The target is the probable L-asparaginase (ansA) of Deinococcus radiodurans, or possibly one domain of it.

Target sequence: MPASLPRLALIHTGGTIASRPSPDGRGLTPQTPPALPGLEGVQVSEHQPFNLPSPHVTPAHMQQLAHLIEQLAGGHDAVVVTHGTDTLEETAFFLHLCLPAGLPVVLTGSMRHAEEVSWDGPGNLLDAAQVALCPQTAGRGPLVVFGGDIFDARTVTKVHTSAVDAFGGYPGPIGRIDRTAAGPQVHYFARPEPRPTFRPVTLERRVEILYAYAGWQGEGYAGALERADGLVIAALGTGNLPPELLPLIAATDKPVVLATRTHAGPILPVYGYAGGGATLVEAGAIPASFLNAHKARLLLLVLLNLGASREDIRRVFTQGVF

The site combines a proline-rich loop with helices near the target's C-terminus, a largely nonpolar surface with a few charged side chains. The binder is an 80-residue minibinder.

Starting sequence: SKVTITLRVDSPEEARKILWEIIFLAYKYGAEIEFYIRNGKVVFWIRVNDPEEAERIAEEIKKLAEELGLKVEVEVREKE

A model of the two together, with the target as the first chain:
Amino acid sequence: MPASLPRLALIHTGGTIASRPSPDGRGLTPQTPPALPGLEGVQVSEHQPFNLPSPHVTPAHMQQLAHLIEQLAGGHDAVVVTHGTDTLEETAFFLHLCLPAGLPVVLTGSMRHAEEVSWDGPGNLLDAAQVALCPQTAGRGPLVVFGGDIFDARTVTKVHTSAVDAFGGYPGPIGRIDRTAAGPQVHYFARPEPRPTFRPVTLERRVEILYAYAGWQGEGYAGALERADGLVIAALGTGNLPPELLPLIAATDKPVVLATRTHAGPILPVYGYAGGGATLVEAGAIPASFLNAHKARLLLLVLLNLGASREDIRRVFTQGVF
Amino acid sequence: SKVTITLRVDSPEEARKILWEIIFLAYKYGAEIEFYIRNGKVVFWIRVNDPEEAERIAEEIKKLAEELGLKVEVEVREKE
């Protein structure tokens, strides 16, 4: 029997894709979301839970978005989310943690606004919709589509401030969409993997990030630890810190997660000098695996709001249960 | 075809004792897992494709609950 038309939920949240220069010349301001170009044979519903530049998006907004997506799941075959690019990867990862993998969810945005020559909004939006509706996308959880590349939410990151191909990450895209004379072609390089869905009731716990640098002696650590239920440190290289941090980390029962300020690669706690990663882990620090600092923060936030112990948190991060 | 293991635990406090072990067990088998509170009980849904793995998971859950002294209900249902 012929299938009914696919149903796509298009959720707008803001960003450059929904912005244009103000008439008074003061910069970009939020405007009407872009229309979905050239997608025939698809029933589209449109939703706008909020309209924010991505620096204004919070984990509470991400949870609101997850809730809306779950409400829409029964009536739709796929979801596309438009989002500002500065925090898009954080929203994608939050949705990855907190939504079941069954319903395709694709996030995208633009680096250029509608009045720029060769603006990327329509292409990214059409690609996202076509990826979201592709049968091979089912079961992969939330994805980011940008410039024809398809990215896993765990690894995708914005790697350039202004280039139209601003998204990357290690190890790179998991697939690609290309337009051909016969229509769009979607190719995946990896199979979908099962993973847990985490469902915190609230997001009231606090997680702060500290950034290591040459000559850092732990400035700000005591205050951050006092305010927060857990910390993430963007550490040096494979997870090393100045020696002053070692006794500080040893002295707390709160989780302290080591991510790296390096652009790519996992925490490898192999150095034995004071403040070397091996000594920090021995003192109780938790390696973030391959997650960058702001994704490690989101995972830690979710786990703390689920009442995870420090040992449970360590097991999730080190066994990669996400 | 999916097989669903449903685990019901009498209270959130008892569920906390077993929650992370159930999450890690599900991960070991490559299973999807969700949980929520319903009528004062916590319910876990664990989904796998292989009925034999579902039975092994259910058996491991029952053993773990016994070791922890928890009263749980475990039900295995095939899809649809």
């Amino acid at each position: 029997m012929p299938a009914s038309l696919p149903r796509l939920a298009l959720i707008h949240t803001g960003g450059t894709i929904a912005s244009r220069p103000s008439p008074d010349g003061r910069g970009l301001t939020p405007q009407t979301p872009p229309a979905l170009p050239g997608l025939e044979g698809v029933q589209v519903s449109e939703h706008q839970p909020f309209n924010l530049p991505s620096p204004h998006v919070t984990p509470a907004h991400m949870q609101q978005l997850a809730h809306l997506i779950e409400q829409l799941a029964g009536g739709h075959d796929a979801v596309v989310v438009t989002h500002g690019t500065d925090t898009l990867e954080e929203t994608a990862f939050f949705l990855h943690l907190c939504l079941p993998a069954g319903l395709p969810v694709v996030l995208t945005g633009s680096m250029r606004h509608a009045e720029e020559v060769s603006w990327d909004g329509p292409g990214n939006l059409l690609d996202a919709a076509q990826v979201a509706l592709c049968p091979q996308t089912a079961g992969r959880g939330p994805l980011v589509v940008f410039g024809g590349d398809i990215f896993d939410a765990r690894t995708v990151t914005k790697v350039h401030t202004s280039a139209v191909d601003a998204f990357g990450g290690y190890p790179g895209p998991i697939g690609r969409i290309d337009r051909t004379a016969a229509g769009p072609q979607v190719h995946y390089f990896a199979r979908p993997e099962p993973r847990p869905t985490f469902r915190p009731v609230t997001l009231e716990r606090r997680v702060e990030i500290l950034y290591a640098y040459a000559g850092w002696q732990g400035e700000g650590y005591a205050g951050a630890l006092e305010r927060a239920d857990g910390l993430v440190i963007a550490a040096l290289g494979t997870g090393n810190l100045p020696p002053e941090l070692l006794p500080l980390i040893a002295a707390t029962d709160k989780p302290v997660v080591l991510a790296t300020r390096t652009h790519a690669g996992p925490i490898l706690p192999v150095y034995g000098y004071a403040g070397g990663g091996a000594t920090l882990v021995e003192a109780g620090a938790i390696p973030a695996s391959f997650l960058n600092a702001h994704k490690a923060r989101l995972l830690l936030l979710v786990l703390l709001n689920l009442g995870a112990s420090r040992e449970d948190i360590r097991r999730v991060f080190t066994q990669g249960v996400f | 075809s999916k097989v669903t293991i449903t685990l019901r635990v009498d209270s959130p406090e008892e569920a906390r004792k077993i929650l992370w072990e159930i999450i890690f067990l599900a991960y070991k088998y490559g299973a999807e897992i969700e949980f929520y509170i319903r009528n004062g009980k916590v319910v876990f849904w664990i989904r796998v494709n292989d009925p034999e793995e579902a039975e092994r998971i259910a058996e491991e859950i029952k053993k773990l609950a016994e070791e922890l002294g928890l009263k749980v209900e475990v039900e295995v249902r095939e899809k649809e």

All structures and outcomes here are computed, not measured.

At the start, the binder's first helix sets W20 against target F198, L303, L306, A308, D312 and V316. Along that helix, E21 pairs with target R315, I23 meets target P196, and F24 and Y27 share target V321. On the binder's second strand, I33 makes a backbone hydrogen bond with target T197. Each mutant is compared with the baseline, the best design so far.

What happens when the binder takes W20H, I23D, F24Q and A31W together?

Result: The mutant scores below the baseline and is dropped. Three nonpolar helix contacts turn polar, while a loop alanine grazing target P194 and R195 becomes bulky. The model cannot place this binder reliably. Lost hydrophobic contact is a plausible cause, but no single swap can be blamed.

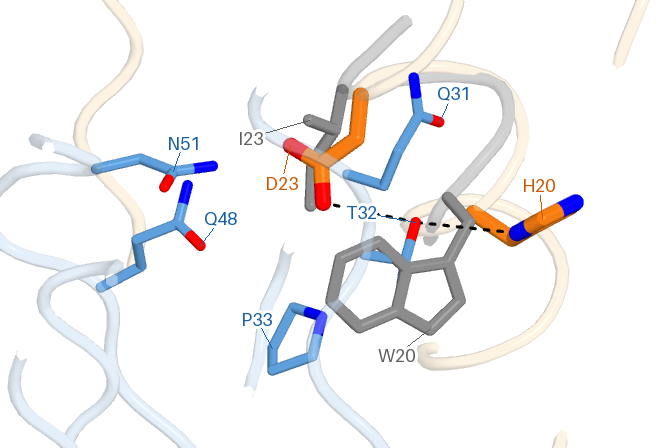
W20H and I23D near target Q31, T32, P33, Q48 and N51, with the old binder laid onto the new pose, old side chains gray, new ones orange and target residues blue. The close-ups each come from a single predicted structure, whose polar contacts are dashed; some don't hold up in repeat predictions, and the text doesn't count them.

How about W20N, G30I and E34M?

Result: Predicted affinity falls, and the starting design stays. The new contacts are unknown. Asparagine probably cannot cover the patch that the tryptophan ring occupies, and methionine cannot keep the salt bridge to target R199. G30I also adds bulk beside target P194, so the cause remains open.

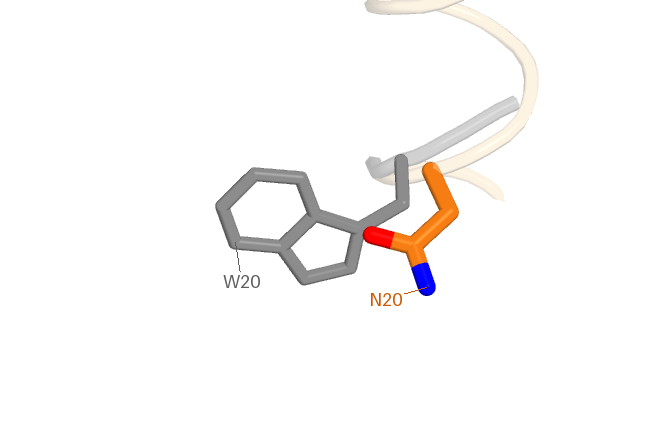
W20N, with the old binder overlaid on the new pose.

What do L7F, Y27W, I33V and R47Y do?

Result: The modelled interaction gets stronger, and all four swaps enter the baseline. Where Y27 touched only target V321, W27 also reaches R195, P196 and G320. Binder V33 keeps both the contact with target P196 and the backbone bond to T197, while strand positions 7 and 47 make no lasting target contact. The broader ring is the likeliest contributor, though it is not tested alone.

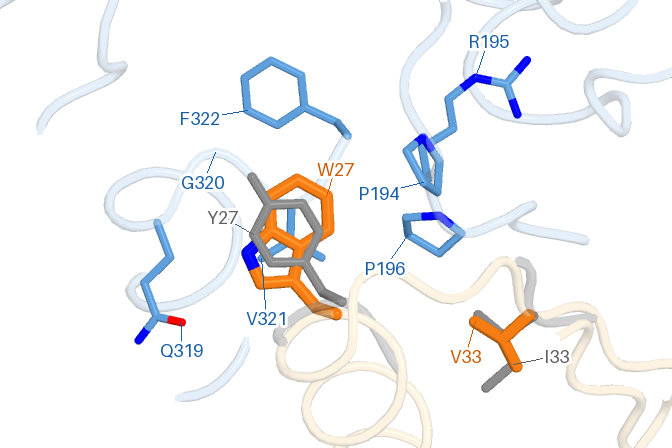
Y27W and I33V beside target P194 to P196 and Q319 to F322.

What if E34Q alone removes a charge from the second strand?

Result: Predicted affinity is about level, so the baseline stands. The salt bridge to target R199 gives way to contact with P100, and binder R16 now meets target G307 and A308, hydrogen-bonding to the G307 backbone. Either the bridge is worth little or the new contacts offset its loss.

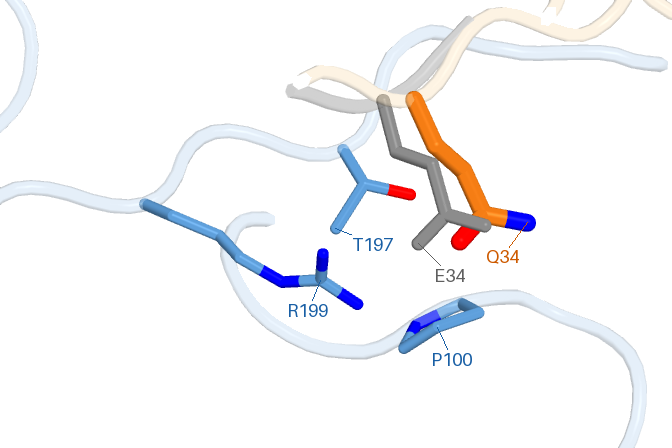
E34Q with target P100, T197 and R199.

And F24D, on its own in the first helix?

Result: By the model, this mutant is far less likely to bind, and it is discarded. F24 lay against target D312, R315, V316 and V321, whereas with aspartate no dependable pose emerges. A short, charged group is costly to bury against valines and may also repel target D312.

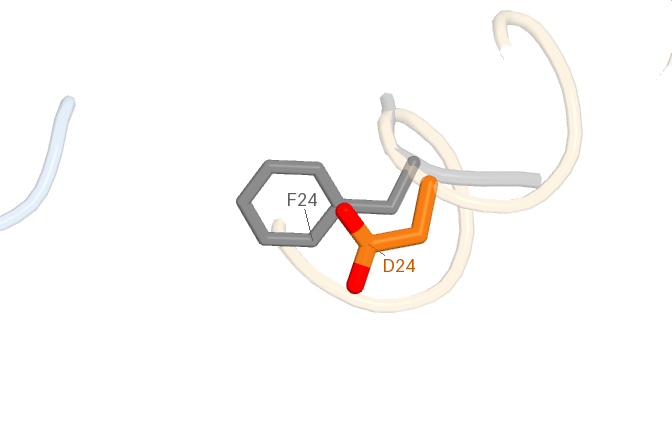
F24D, with the old binder superimposed on the new pose.

Where do R16Y, K17R and Y47R lead?

Result: The mutant scores about the same as the baseline and is not kept. On the helix, Y16 gains contact with target L306 and G307, while binder positions 17 and 47 still have no steady partner. Binder E34 picks up target P100, but E21 loses its bridge to target R315. The gains and losses may cancel.

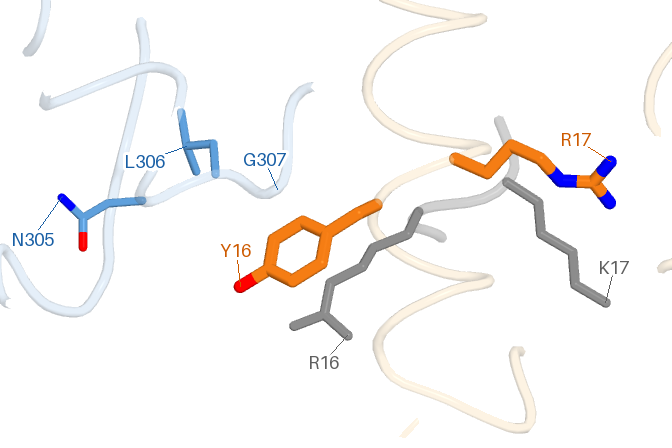
R16Y and K17R with target N305, L306 and G307.

What follows from V43T, Y47R and N49W, in the third strand and the loop after it?

Result: Predicted affinity falls steeply, leaving the baseline in place. None of the old residues held steadily to the target, and the mutant's placement is uncertain, so contacts do not explain the drop. A disturbed binder fold is one possibility.

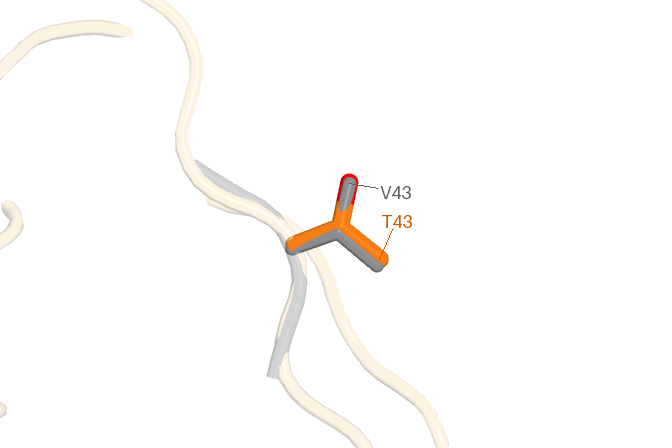
V43T, with the old binder laid over the new pose.

How does the same strand respond to V42I with Y47R?

Result: This mutant scores above the baseline and replaces it. Neither position engages the target before or after. The helix, however, gains contacts from R16 to target G307, L19 to target L306, and I23 to target F198. It gives up W20's contact with target V316 and E21's bridge to target R315. The swaps may act indirectly, by adjusting how the helix sits.

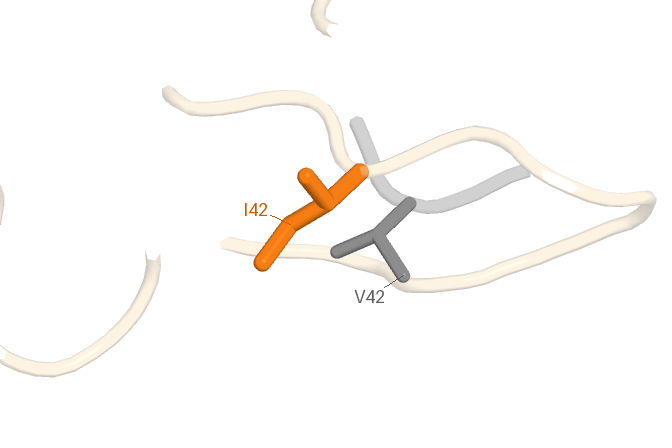
The V42I swap in the binder.

Suppose E32Q is paired with I42V: which way does the prediction move?

Result: The modelled interaction gets weaker, and neither swap is kept. On the second strand, Q32 settles against target P194, which the glutamate only brushed, and binder E21 regains its bridge to target R315. But binder R16 and L19 let go of target G307 and L306, which may matter more.

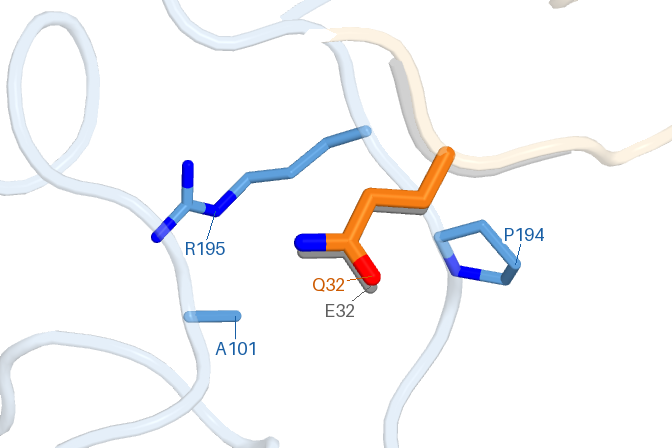
E32Q near target A101, P194 and R195.

What about K17R with I42L?

Result: The mutant scores below the baseline and is set aside. Neither swapped residue has a stable target contact. Binder R16 gains a salt bridge to target D312 and W27 reaches target Q319, but L19, I23 and W27 lose target L306, F198 and P196, respectively. Leucine matches isoleucine in size, so shape at position 42 may count, although K17R clouds the comparison.

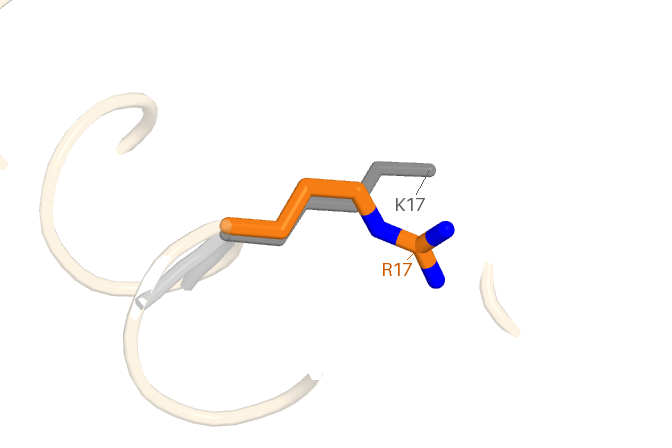
The K17R swap in the binder.

What comes of combining I42V with K71E and E73T?

Result: Binding is less likely, by the model, and the baseline holds. All three positions lack steady target contacts. As before with V42, binder R16 and L19 lose target G307 and L306. Binder E34 also loses its bridge to target R199, while E32 gains target P194. Binder E21 recovers target R315 but lies near the like-charged target D312. The repeated helix losses suggest a role for I42.

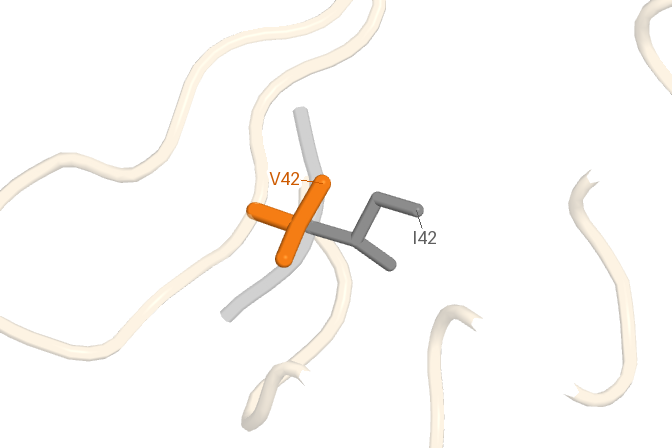
The I42V swap in the binder.

How do G30N, E34Q and K71E fare together?

Result: Predicted affinity rises slightly, and all three are carried forward. In the loop, N30 rests on target P194, which glycine hardly reached. Binder Q34 keeps target P100 and trades the salt bridge with R199 for a hydrogen bond, while binder E71 has no steady partner. Since E34Q alone was neutral on an earlier baseline, N30 may supply the small gain, but it is not isolated.

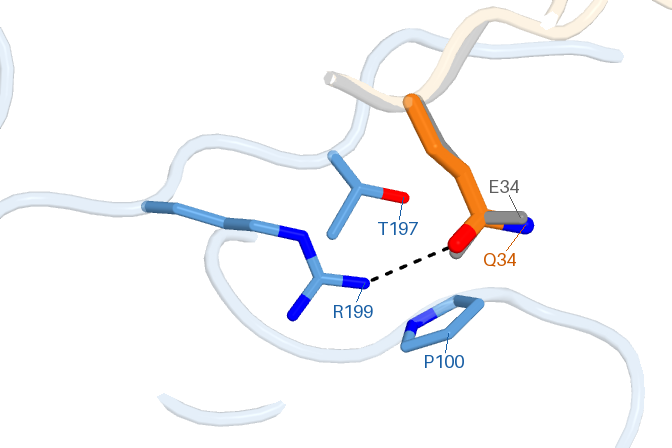
E34Q alongside target P100, T197 and R199.

What is the effect of L19V, F24E and Q34D?

Result: The modelled interaction gets much weaker, and the swaps are rejected. No reliable pose is available to inspect. Valine shortens the side chain that reached target L306, aspartate shortens the one bonded to target R199, and glutamate puts charge where a ring met target V316 and V321. The earlier F24D makes F24E the leading suspect, though all three could contribute.

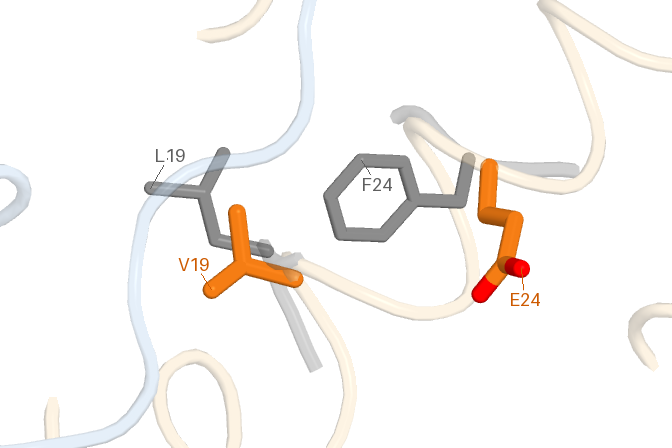
F24E and L19V, with the old binder overlaid on the new pose.

What happens with F24N and Y36W?

Result: The mutant scores far below the baseline, which is retained. Again the model finds no convincing placement. Strand residue Y36 lay against target R199 and hydrogen-bonded to it, which tryptophan may not reproduce. Asparagine at 24 is uncharged, hinting that losing the nonpolar ring is itself costly, although the two swaps cannot be separated.

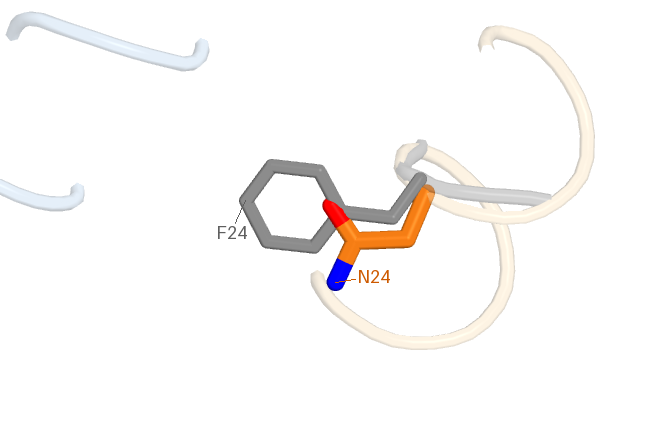
F24N, with the old binder superimposed on the new pose.

The best design overall carries L7F, Y27W, G30N, I33V, E34Q, V42I and K71E. It scores far above the start, and its predicted interface is moderately confident.

Final sequence: SKVTITFRVDSPEEARKILWEIIFLAWKYNAEVQFYIRNGKIVFWIRVNDPEEAERIAEEIKKLAEELGLEVEVEVREKE

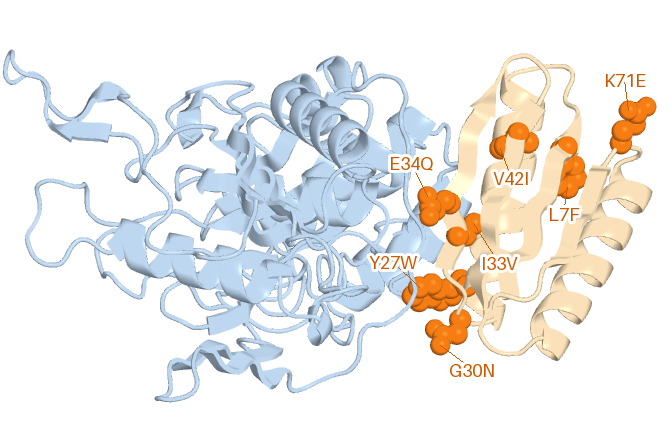
The final complex, with the target pale blue, the binder pale orange and side chains that differ from the start as orange spheres.

What, then, does this target want? The predictions favor a helix with a broad nonpolar face. Binder W20 covers the patch around target F198, L303 and L306, F24 lies on target V316 and V321, and W27 spans target P196, G320 and V321. Aliphatic L19 and I23 fill in beside them, and R16 reaches target L306 and G307. The evidence is cleanest at position 24, where aspartate alone sharply lowers predicted affinity.

Beside the helix, the predictions favor a strand running along the target loop, with V33 and F35 providing nonpolar contact and backbone hydrogen bonds to target T197 and R199. Binder Y36 also engages R199, and position 34 accepts glutamate or glutamine. Away from the interface, isoleucine appears preferable to valine or leucine at binder position 42, though it is never changed alone.

The predictions argue against replacing the helix's aromatic contacts with smaller polar or acidic side chains, and against trading its nonpolar contacts for salt bridges to target R315 or D312.